# Side-chain swaps in an antibody Fv against a Geobacteraceae ribosome-associated protein

Target, a ribosome-associated protein from Geobacteraceae: MKIDTDYIKLDSFLKMVDVASSGGEAKVLIATGAVRVNGAEEKRRGRKLYPGDRVDAAGETFLVEGPSHGEADVP

Starting Fv, numbered sequentially along each chain (H: heavy, L: light; target residues carry no prefix): VH: QVQLQQSAAELARPGASVKMSCKASGYTFDYHYIHWIKQRPGQGLEWIGYIVPGEDYTEYNQKFRDKTTLTADKSSSTAYMQLSSLTSEDSAVYYCARSTDGGSAGDYWGQGTLVTVSA VL: QAVVTQESALTTSPGETVTLTCRSSTGAVEDDDGVNWVQEKPDHLFTGLIGGTSNRVPGVPARFSGSLIGDKAALTITGAQTEDEAIYFCALRYKGPHVFGGGTKLTVL

Modelled complex:
Amino acid sequence: MKIDTDYIKLDSFLKMVDVASSGGEAKVLIATGAVRVNGAEEKRRGRKLYPGDRVDAAGETFLVEGPSHGEADVP
Amino acid sequence: QVQLQQSAAELARPGASVKMSCKASGYTFDYHYIHWIKQRPGQGLEWIGYIVPGEDYTEYNQKFRDKTTLTADKSSSTAYMQLSSLTSEDSAVYYCARSTDGGSAGDYWGQGTLVTVSA
Amino acid sequence: QAVVTQESALTTSPGETVTLTCRSSTGAVEDDDGVNWVQEKPDHLFTGLIGGTSNRVPGVPARFSGSLIGDKAALTITGAQTEDEAIYFCALRYKGPHVFGGGTKLTVL
Repeated sequence: MKIDTDYIKLDSFLKMVDVASSGGEAKVLIATGAVRVNGAEEKRRGRKLYPGDRVDAAGETFLVEGPSHGEADVP
Repeated sequence: QVQLQQSAAELARPGASVKMSCKASGYTFDYHYIHWIKQRPGQGLEWIGYIVPGEDYTEYNQKFRDKTTLTADKSSSTAYMQLSSLTSEDSAVYYCARSTDGGSAGDYWGQGTLVTVSA
Repeated sequence: QAVVTQESALTTSPGETVTLTCRSSTGAVEDDDGVNWVQEKPDHLFTGLIGGTSNRVPGVPARFSGSLIGDKAALTITGAQTEDEAIYFCALRYKGPHVFGGGTKLTVL
């Protein structure tokens, strides 16, 4: 999932990828331990996610990608 | 404990390529970042880029985009950096460093690999 | 391109509090999660001290702390010890890329 900013907060990211429909739903998912970041349980809804970070939620894994990713990696 | 063991010093000619390694142990290699940093005498530290081995995801400092290629082998927990089209300006010590998120530049560092480019 | 500026050298004594600073050419350092501090000892022994502006790397002594002070990032050593004599680099993150400062040589006499 490509972000247009330097980073994105975890609760905002869960909304962006449609794992949560609202900030309140995102908060509940995070607080209950249903979310992992880089293989570790994360309970902070305000956790900053940077390009290369990986989020496990709702049985799926989501990669945070930088704004310029793909253009720089073409051989 | 986290350890990063880097490959031996390289002596190369201008125009050649070198590929160095950084073997990680003591943590889950796939989930974390491996950064590469250049140190020339008197010029401080320059951040080259990173790879996230589990996703094969890379980001580069634009200065090094055409100079460097970052790869990883998950099965051996080893990251690699290739330097191409070597010049005397590439003579430096190169470090790998691990971080647990993209906001950090490295908590554990390797011992460095010296590259000497001479005609 | 951003330039990161640090004091070139500082001298302190055992037991004293010393603060090293890290300034950005692009303006105030406001990133409360993007500043890193790294220690270099002879010979090329690098150890991460602080990540995320204020978070100590596990195993780093509590006398090391990171913060934002005014428009700069800061590394404070509270009760400096002789083994803290080293070169200290900060790194700032600029929309993905990290930029290191020139390093501060700390002498403990």

Every structure and binding outcome here is computed rather than measured.

Design 1. L:D32Q, L:R93D and L:G96Y likely make the Fv a far looser binder than the starting design, which remains the working design. Originally, L:Asp32 pairs with Lys48, L:Arg93 pairs with Asp6 and rests on Tyr50, and the L:Gly96 backbone hydrogen-bonds to Asp6. The variant has no reliable pose, but neutralizing one salt-bridge partner and reversing the other's charge could explain the loss.

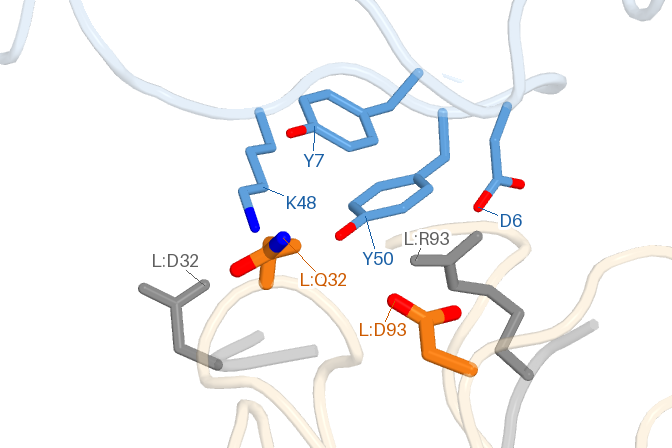
L:R93D and L:D32Q overlaid on the earlier pose near Asp6, Lys48 and Tyr50, with old side chains gray, new ones orange and target residues blue. Throughout, dashed lines are the polar contacts of just the one model drawn; the text follows the consensus of the predictions, so the two can differ.

Design 2. Under H:G54E, H:E59W and L:D32N, predicted binding is better, and all three carry forward. H:Glu59 in CDR-H2 only grazes Pro51, Gly66 and His69, whereas tryptophan packs against these and Pro67. A broad ring suits proline-rich surfaces and plausibly drives the gain. Position H:54 makes no stable contact either way, and L:Asn32 gives up the Lys48 salt bridge.

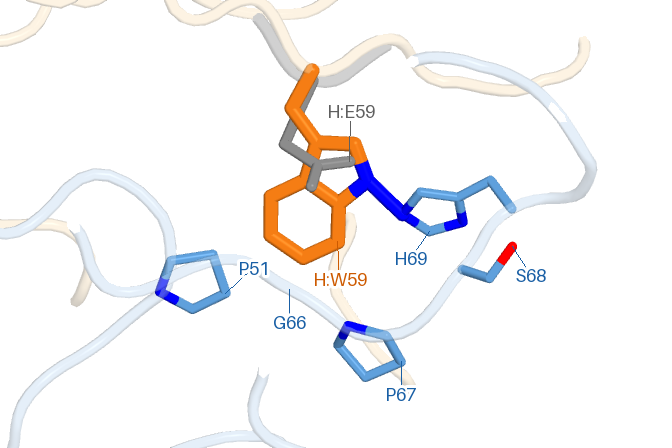
H:E59W beside Pro51, Gly66, Pro67 and His69.

Design 3. Per the model, L:N32D with L:P97L probably leaves recognition of the target about the same, and neither is kept. Aspartate restores the Lys48 salt bridge, while L:97 stays out of contact. The ion pair may be worth little, as is common when charges are exposed to water.

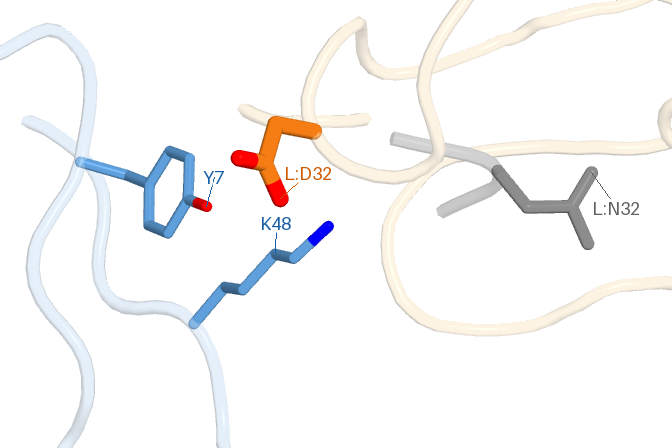
L:N32D near Tyr7 and Lys48, with the old binder overlaid on the new pose.

Design 4. With H:E55Y and L:Y94L, the Fv may well bind more avidly in the model, and both join the working design. H:Glu55 packs only on Leu63; tyrosine also covers Arg54, whose flat guanidinium group suits an aromatic neighbor. L:Leu94 gains a backbone hydrogen bond to Lys48 where tyrosine had no lasting contact. The pose shifts, pairing H:Asp101 with Arg47 but breaking the L:Gly96 bond to Asp6, so credit cannot be assigned to either swap.

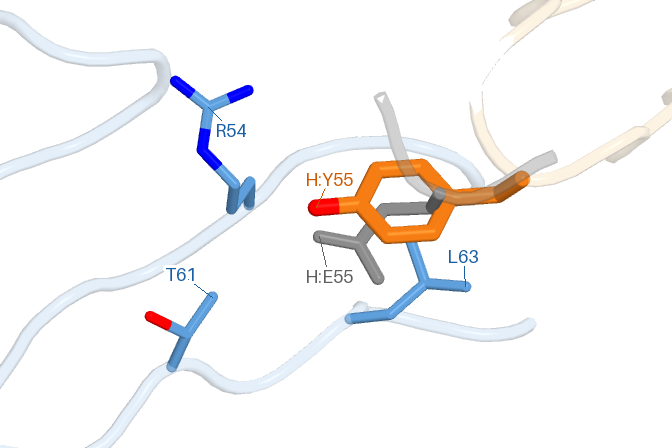
H:E55Y beside Arg54, Thr61 and Leu63.

Design 5. L:N32D and L:G34Y modify CDR-L1, and predicted affinity falls, so both are dropped. L:Asp32 exchanges a hydrogen bond to the Gly46 backbone for salt bridges with Lys9 and Lys48. Where glycine only brushed Tyr50, L:Tyr34 packs on it and hydrogen-bonds to Arg47 and the Lys48 backbone. These gains may be outweighed by lost backbone bonds from L:Asp31 to Arg44 and L:Leu94 to Lys48.

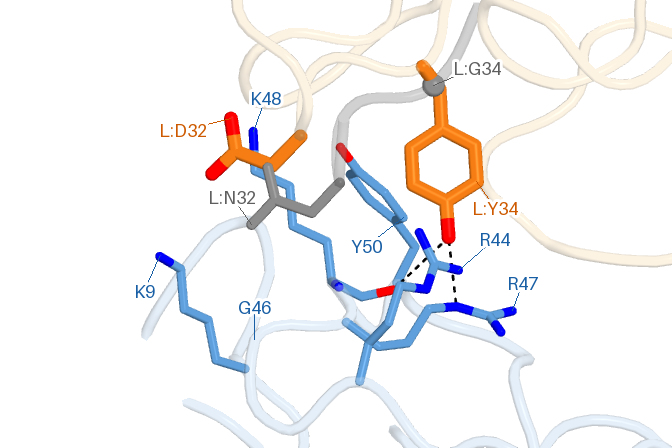
L:N32D and L:G34Y among Lys9, Gly46, Arg47, Lys48 and Tyr50.

Design 6. H:Y55W, L:D31G and L:D33Y are predicted to make the Fv a much looser binder, and the working design stands. Tryptophan keeps Leu63 but leaves Arg54 for Thr61. The light-chain swaps lose the L:Asp31 bond to Arg44 and the L:Asp33 salt bridge with Lys48, and the pose moves. Stripping two acids from a loop facing basic residues is a plausible cause.

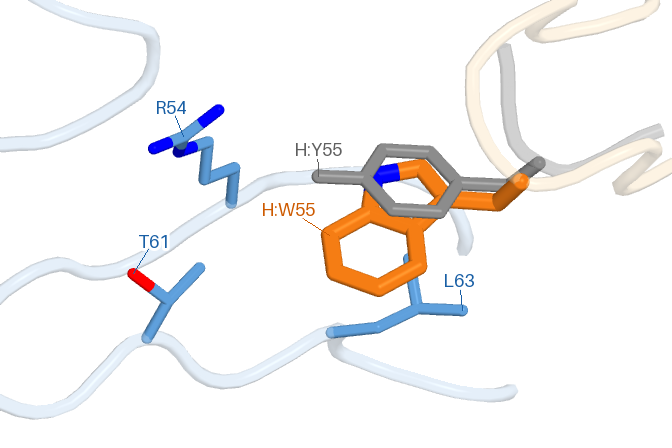
H:Y55W beside Arg54, Thr61 and Leu63.

Design 7. Under H:W59E, L:L94Y and L:K95G, computed binding is far worse, and none is retained. Glutamate keeps Pro51 but lets go of Gly66 and Pro67. L:Tyr94 loses the backbone bond to Lys48, while L:95 touches the target only faintly before and after. Two swaps undo parts of earlier gains, consistent with at least one of those residues mattering.

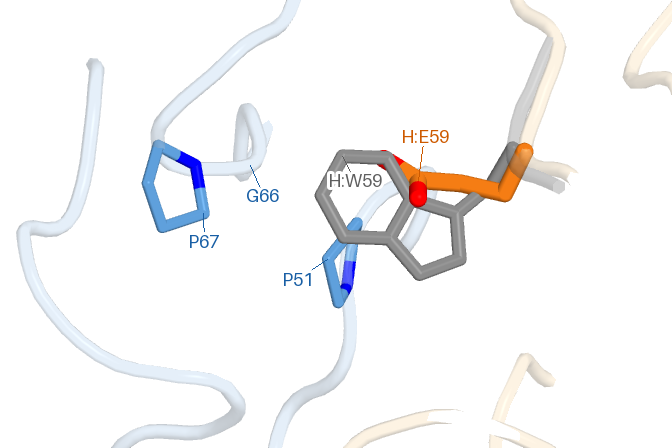
H:W59E beside Pro51, Gly66 and Pro67.

Design 8. Per the model, H:Y57R, L:N32D and L:K95G probably impair recognition severely, and they are discarded. H:Tyr57 packs on Pro51, Gly52 and Glu65 and hydrogen-bonds to the Gly66 backbone; arginine offers only a salt bridge with Glu65. L:Asp32 pairs with Lys48 and the L:Gly95 backbone bonds to Tyr50, but H:Asp101 loses Arg47. The new polar contacts appear to be a poor substitute for the ring.

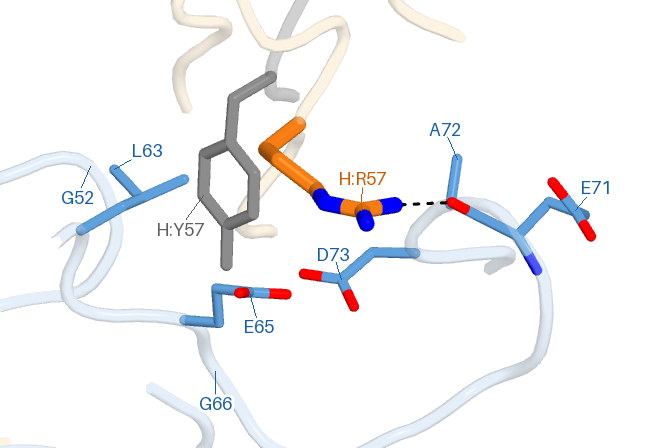
H:Y57R near Gly52, Leu63, Glu65 and Gly66.

Design 9. With H:F29V and L:N32D, the Fv may well bind more avidly, as modelled, and this becomes the working design. Neither new residue holds a target contact, and the former L:Asn32 contacts with Gly46 and Lys48 vanish. Elsewhere, H:Tyr31 gains packing on Asn38 and a bond to the Gly52 backbone, while H:Val52 packs on Gly52. Since L:N32D has brought no gain in other combinations, H:F29V may be reseating CDR-H1, though the effect is not isolated.

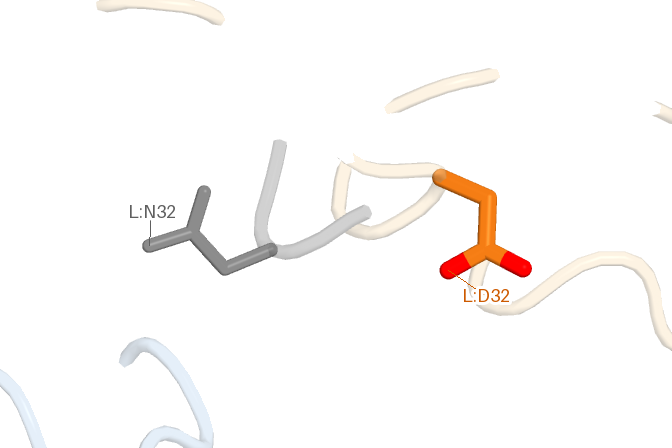
L:N32D, with the old binder overlaid on the new pose and no target residue near enough to draw.

Design 10. H:Y33D, H:V52I and H:W59E alter the heavy chain, and predicted affinity falls sharply, leaving the working design unchanged. H:Tyr33 packs on Gly52 and Asp53 and hydrogen-bonds to both backbones and the Asp53 side chain. Aspartate replaces all this with a salt bridge to Arg54. H:Ile52 moves from Gly52 to Arg54, and H:Glu59 retains only Pro51. Losing two rings probably underlies the shifted pose.

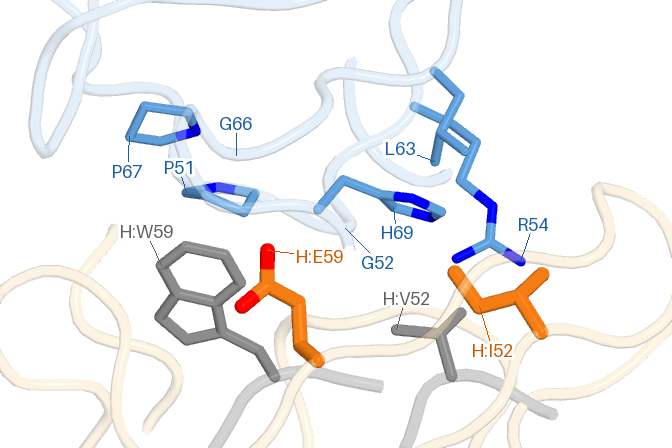
H:W59E and H:V52I near Pro51, Gly52, Arg54, Gly66 and Pro67.

Design 11. H:Y31F and H:Y33N likely make the Fv a far looser binder in the model, and both are rejected. H:Phe31 still packs on Asn38 but, lacking a hydroxyl, loses the Gly52 bond. H:Asn33 bonds to Arg54 instead of covering Gly52 and Asp53. As the pose shifts, H:Thr100 and H:Gly102 lose their backbone bonds to Asn38 and Asp53, suggesting that these tyrosines also help position CDR-H3.

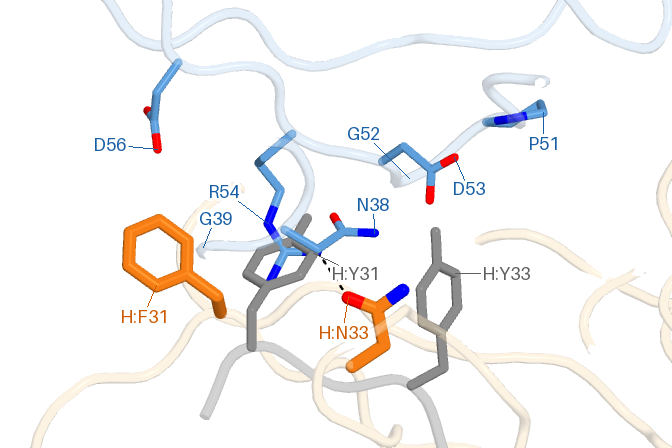
H:Y31F and H:Y33N near Asn38, Gly52, Asp53 and Arg54.

Design 12. Under H:Y50I and L:G34I, predicted binding is much worse, and neither carries forward. Isoleucine cannot reproduce the H:Tyr50 hydrogen bond to the Pro51 backbone and makes only glancing contact. L:Ile34 packs on the target's Tyr50, but H:Thr100 loses its bond to Asn38. Both bulky replacements of L:Gly34 accompany losses, so this position may need to stay small, although neither is tested alone.

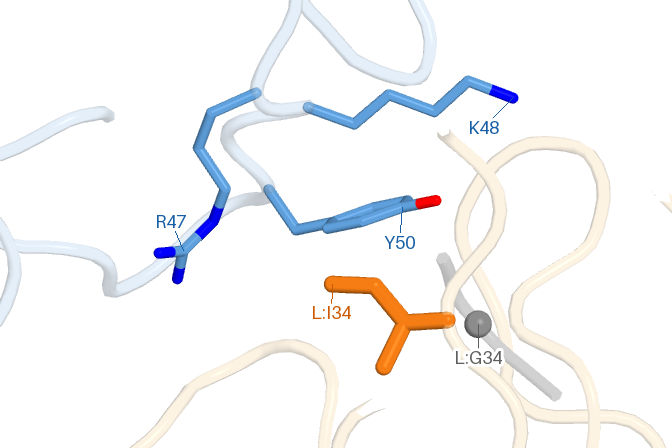
L:G34I beside Arg47, Lys48 and Tyr50 of the target.

Design 13. Per the model, H:Y31L, H:V52Y and H:G102R probably impair recognition greatly, and the working design is kept. No dependable pose emerges, so new contacts cannot be read. Previously, H:Tyr31 bonds to Gly52, H:Val52 packs on it, and the H:Gly102 backbone bonds to Asp53. Large side chains at the last two positions may crowd this close approach.

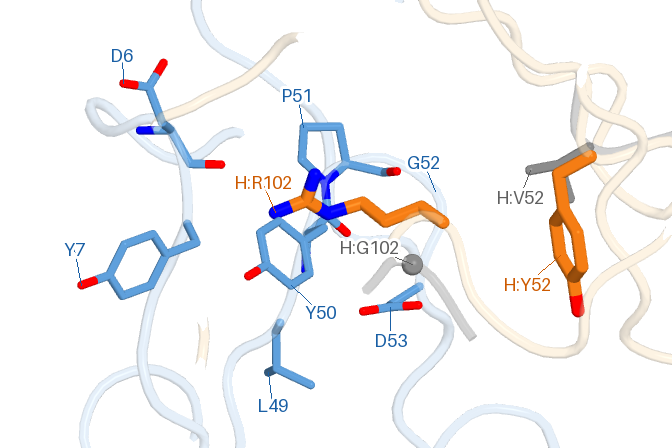
H:G102R and H:V52Y overlaid on the earlier pose near Tyr50, Pro51, Gly52 and Asp53.

Design 14. With H:Y31N, H:D101S and H:G102E, the Fv is expected to bind far less avidly, so the swaps are dropped. H:Asn31 packs only on Gly39. H:Ser101 removes an unfavorable approach to Asp53 but trades the Arg47 salt bridge for backbone bonds to Asn38 and Arg47. H:Glu102 loses the Asp53 bond, perhaps through charge repulsion. In the shifted pose, H:Tyr33 also loses its hold on Gly52.

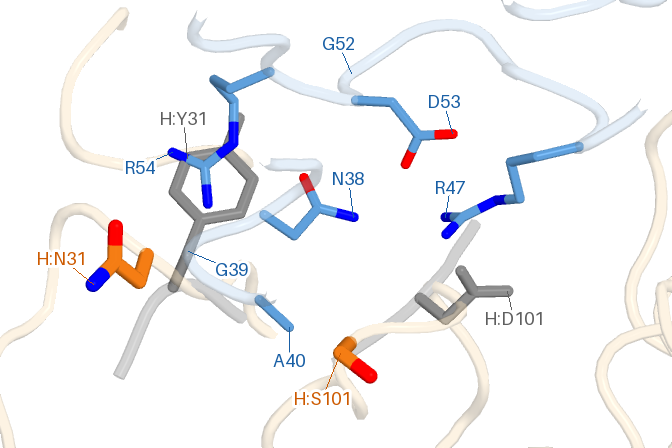
H:Y31N and H:D101S near Asn38, Gly39, Arg47 and Asp53.

Design 15. H:Y50W and L:R93P are introduced, and computed affinity falls steeply; neither is kept. Tryptophan packs on the target's Tyr50 but forfeits the Pro51 backbone bond. L:Arg93 packs on that same tyrosine and bonds to it through the backbone, whereas proline, which has no amide hydrogen, scarcely touches it. The pose moves, and H:Tyr31 and H:Tyr33 lose hydrogen bonds. Ring size alone apparently cannot replace the H:Tyr50 hydroxyl.

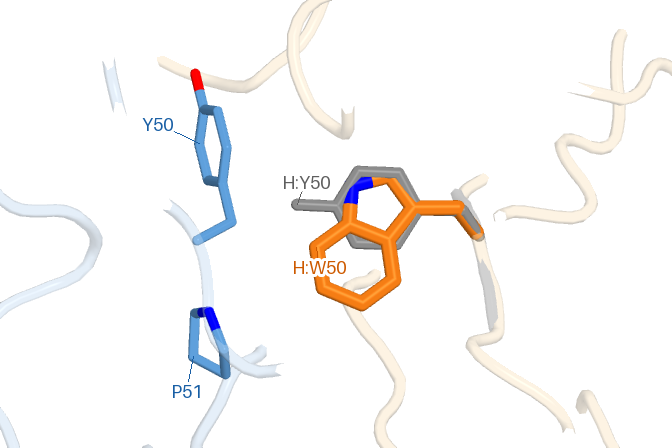
H:Y50W beside Tyr50 and Pro51 of the target, with the old binder overlaid on the new pose.

Design 16. H:Y31S and H:W59E are predicted to make the Fv a far looser binder, and the working design stands. Serine only brushes Asn38, presumably being too short to reach Arg54 or Gly52. Glutamate again keeps Pro51 while losing Gly66, Pro67 and Gly70. A new salt bridge between H:Asp30 and Arg54 does not appear to compensate.

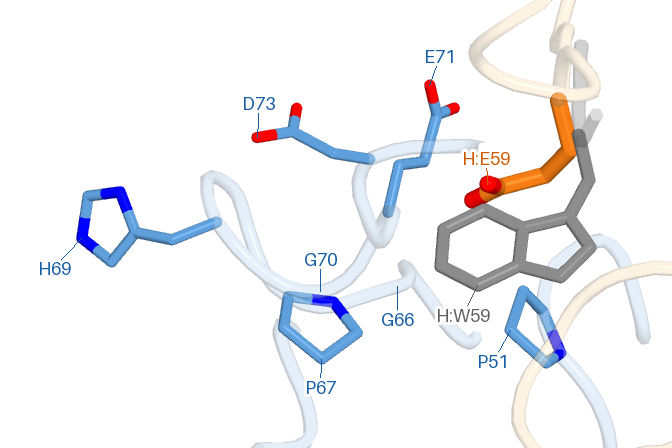
H:W59E near Pro51, Gly66, Pro67 and Gly70.

Design 9 is the best overall, with a confidently modelled interface and far better predicted binding than the start. It carries H:F29V, H:G54E, H:E55Y, H:E59W and L:Y94L, with L:32 back to aspartate.

Final sequence: VH: QVQLQQSAAELARPGASVKMSCKASGYTVDYHYIHWIKQRPGQGLEWIGYIVPEYDYTWYNQKFRDKTTLTADKSSSTAYMQLSSLTSEDSAVYYCARSTDGGSAGDYWGQGTLVTVSA VL: QAVVTQESALTTSPGETVTLTCRSSTGAVEDDDGVNWVQEKPDHLFTGLIGGTSNRVPGVPARFSGSLIGDKAALTITGAQTEDEAIYFCALRLKGPHVFGGGTKLTVL

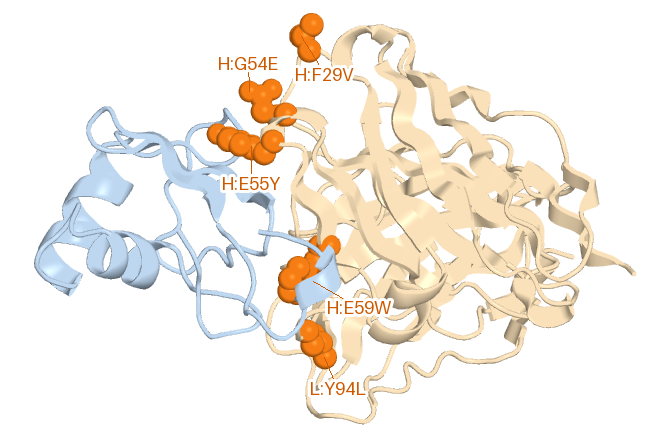
The final complex, with the target pale blue, the binder pale orange and side chains that differ from the start as orange spheres.

Because swaps come in groups, the preferences at individual positions are inferences. The predictions favor heavy-chain aromatics around the target's Pro51 to Arg54 stretch. Tyrosines at H:31, H:33 and H:50 supply hydrogen bonds to its backbone, while H:Tyr55 covers Arg54 and Leu63. H:Tyr57 and H:Trp59 span Pro51 and the segment around Gly66. Compact residues, H:Val52 and H:Gly102, suit the close approach to Gly52 and Asp53.

Around this core, the predictions favor acids at H:101, L:31 and L:33 facing Arg47 and Lys48, and arginine at L:93 against Tyr50; the charge at L:32 seems to matter little. They disfavor trading the aromatic rings for short or charged side chains, even when a salt bridge results, and adding bulk at H:52, H:102 or L:34.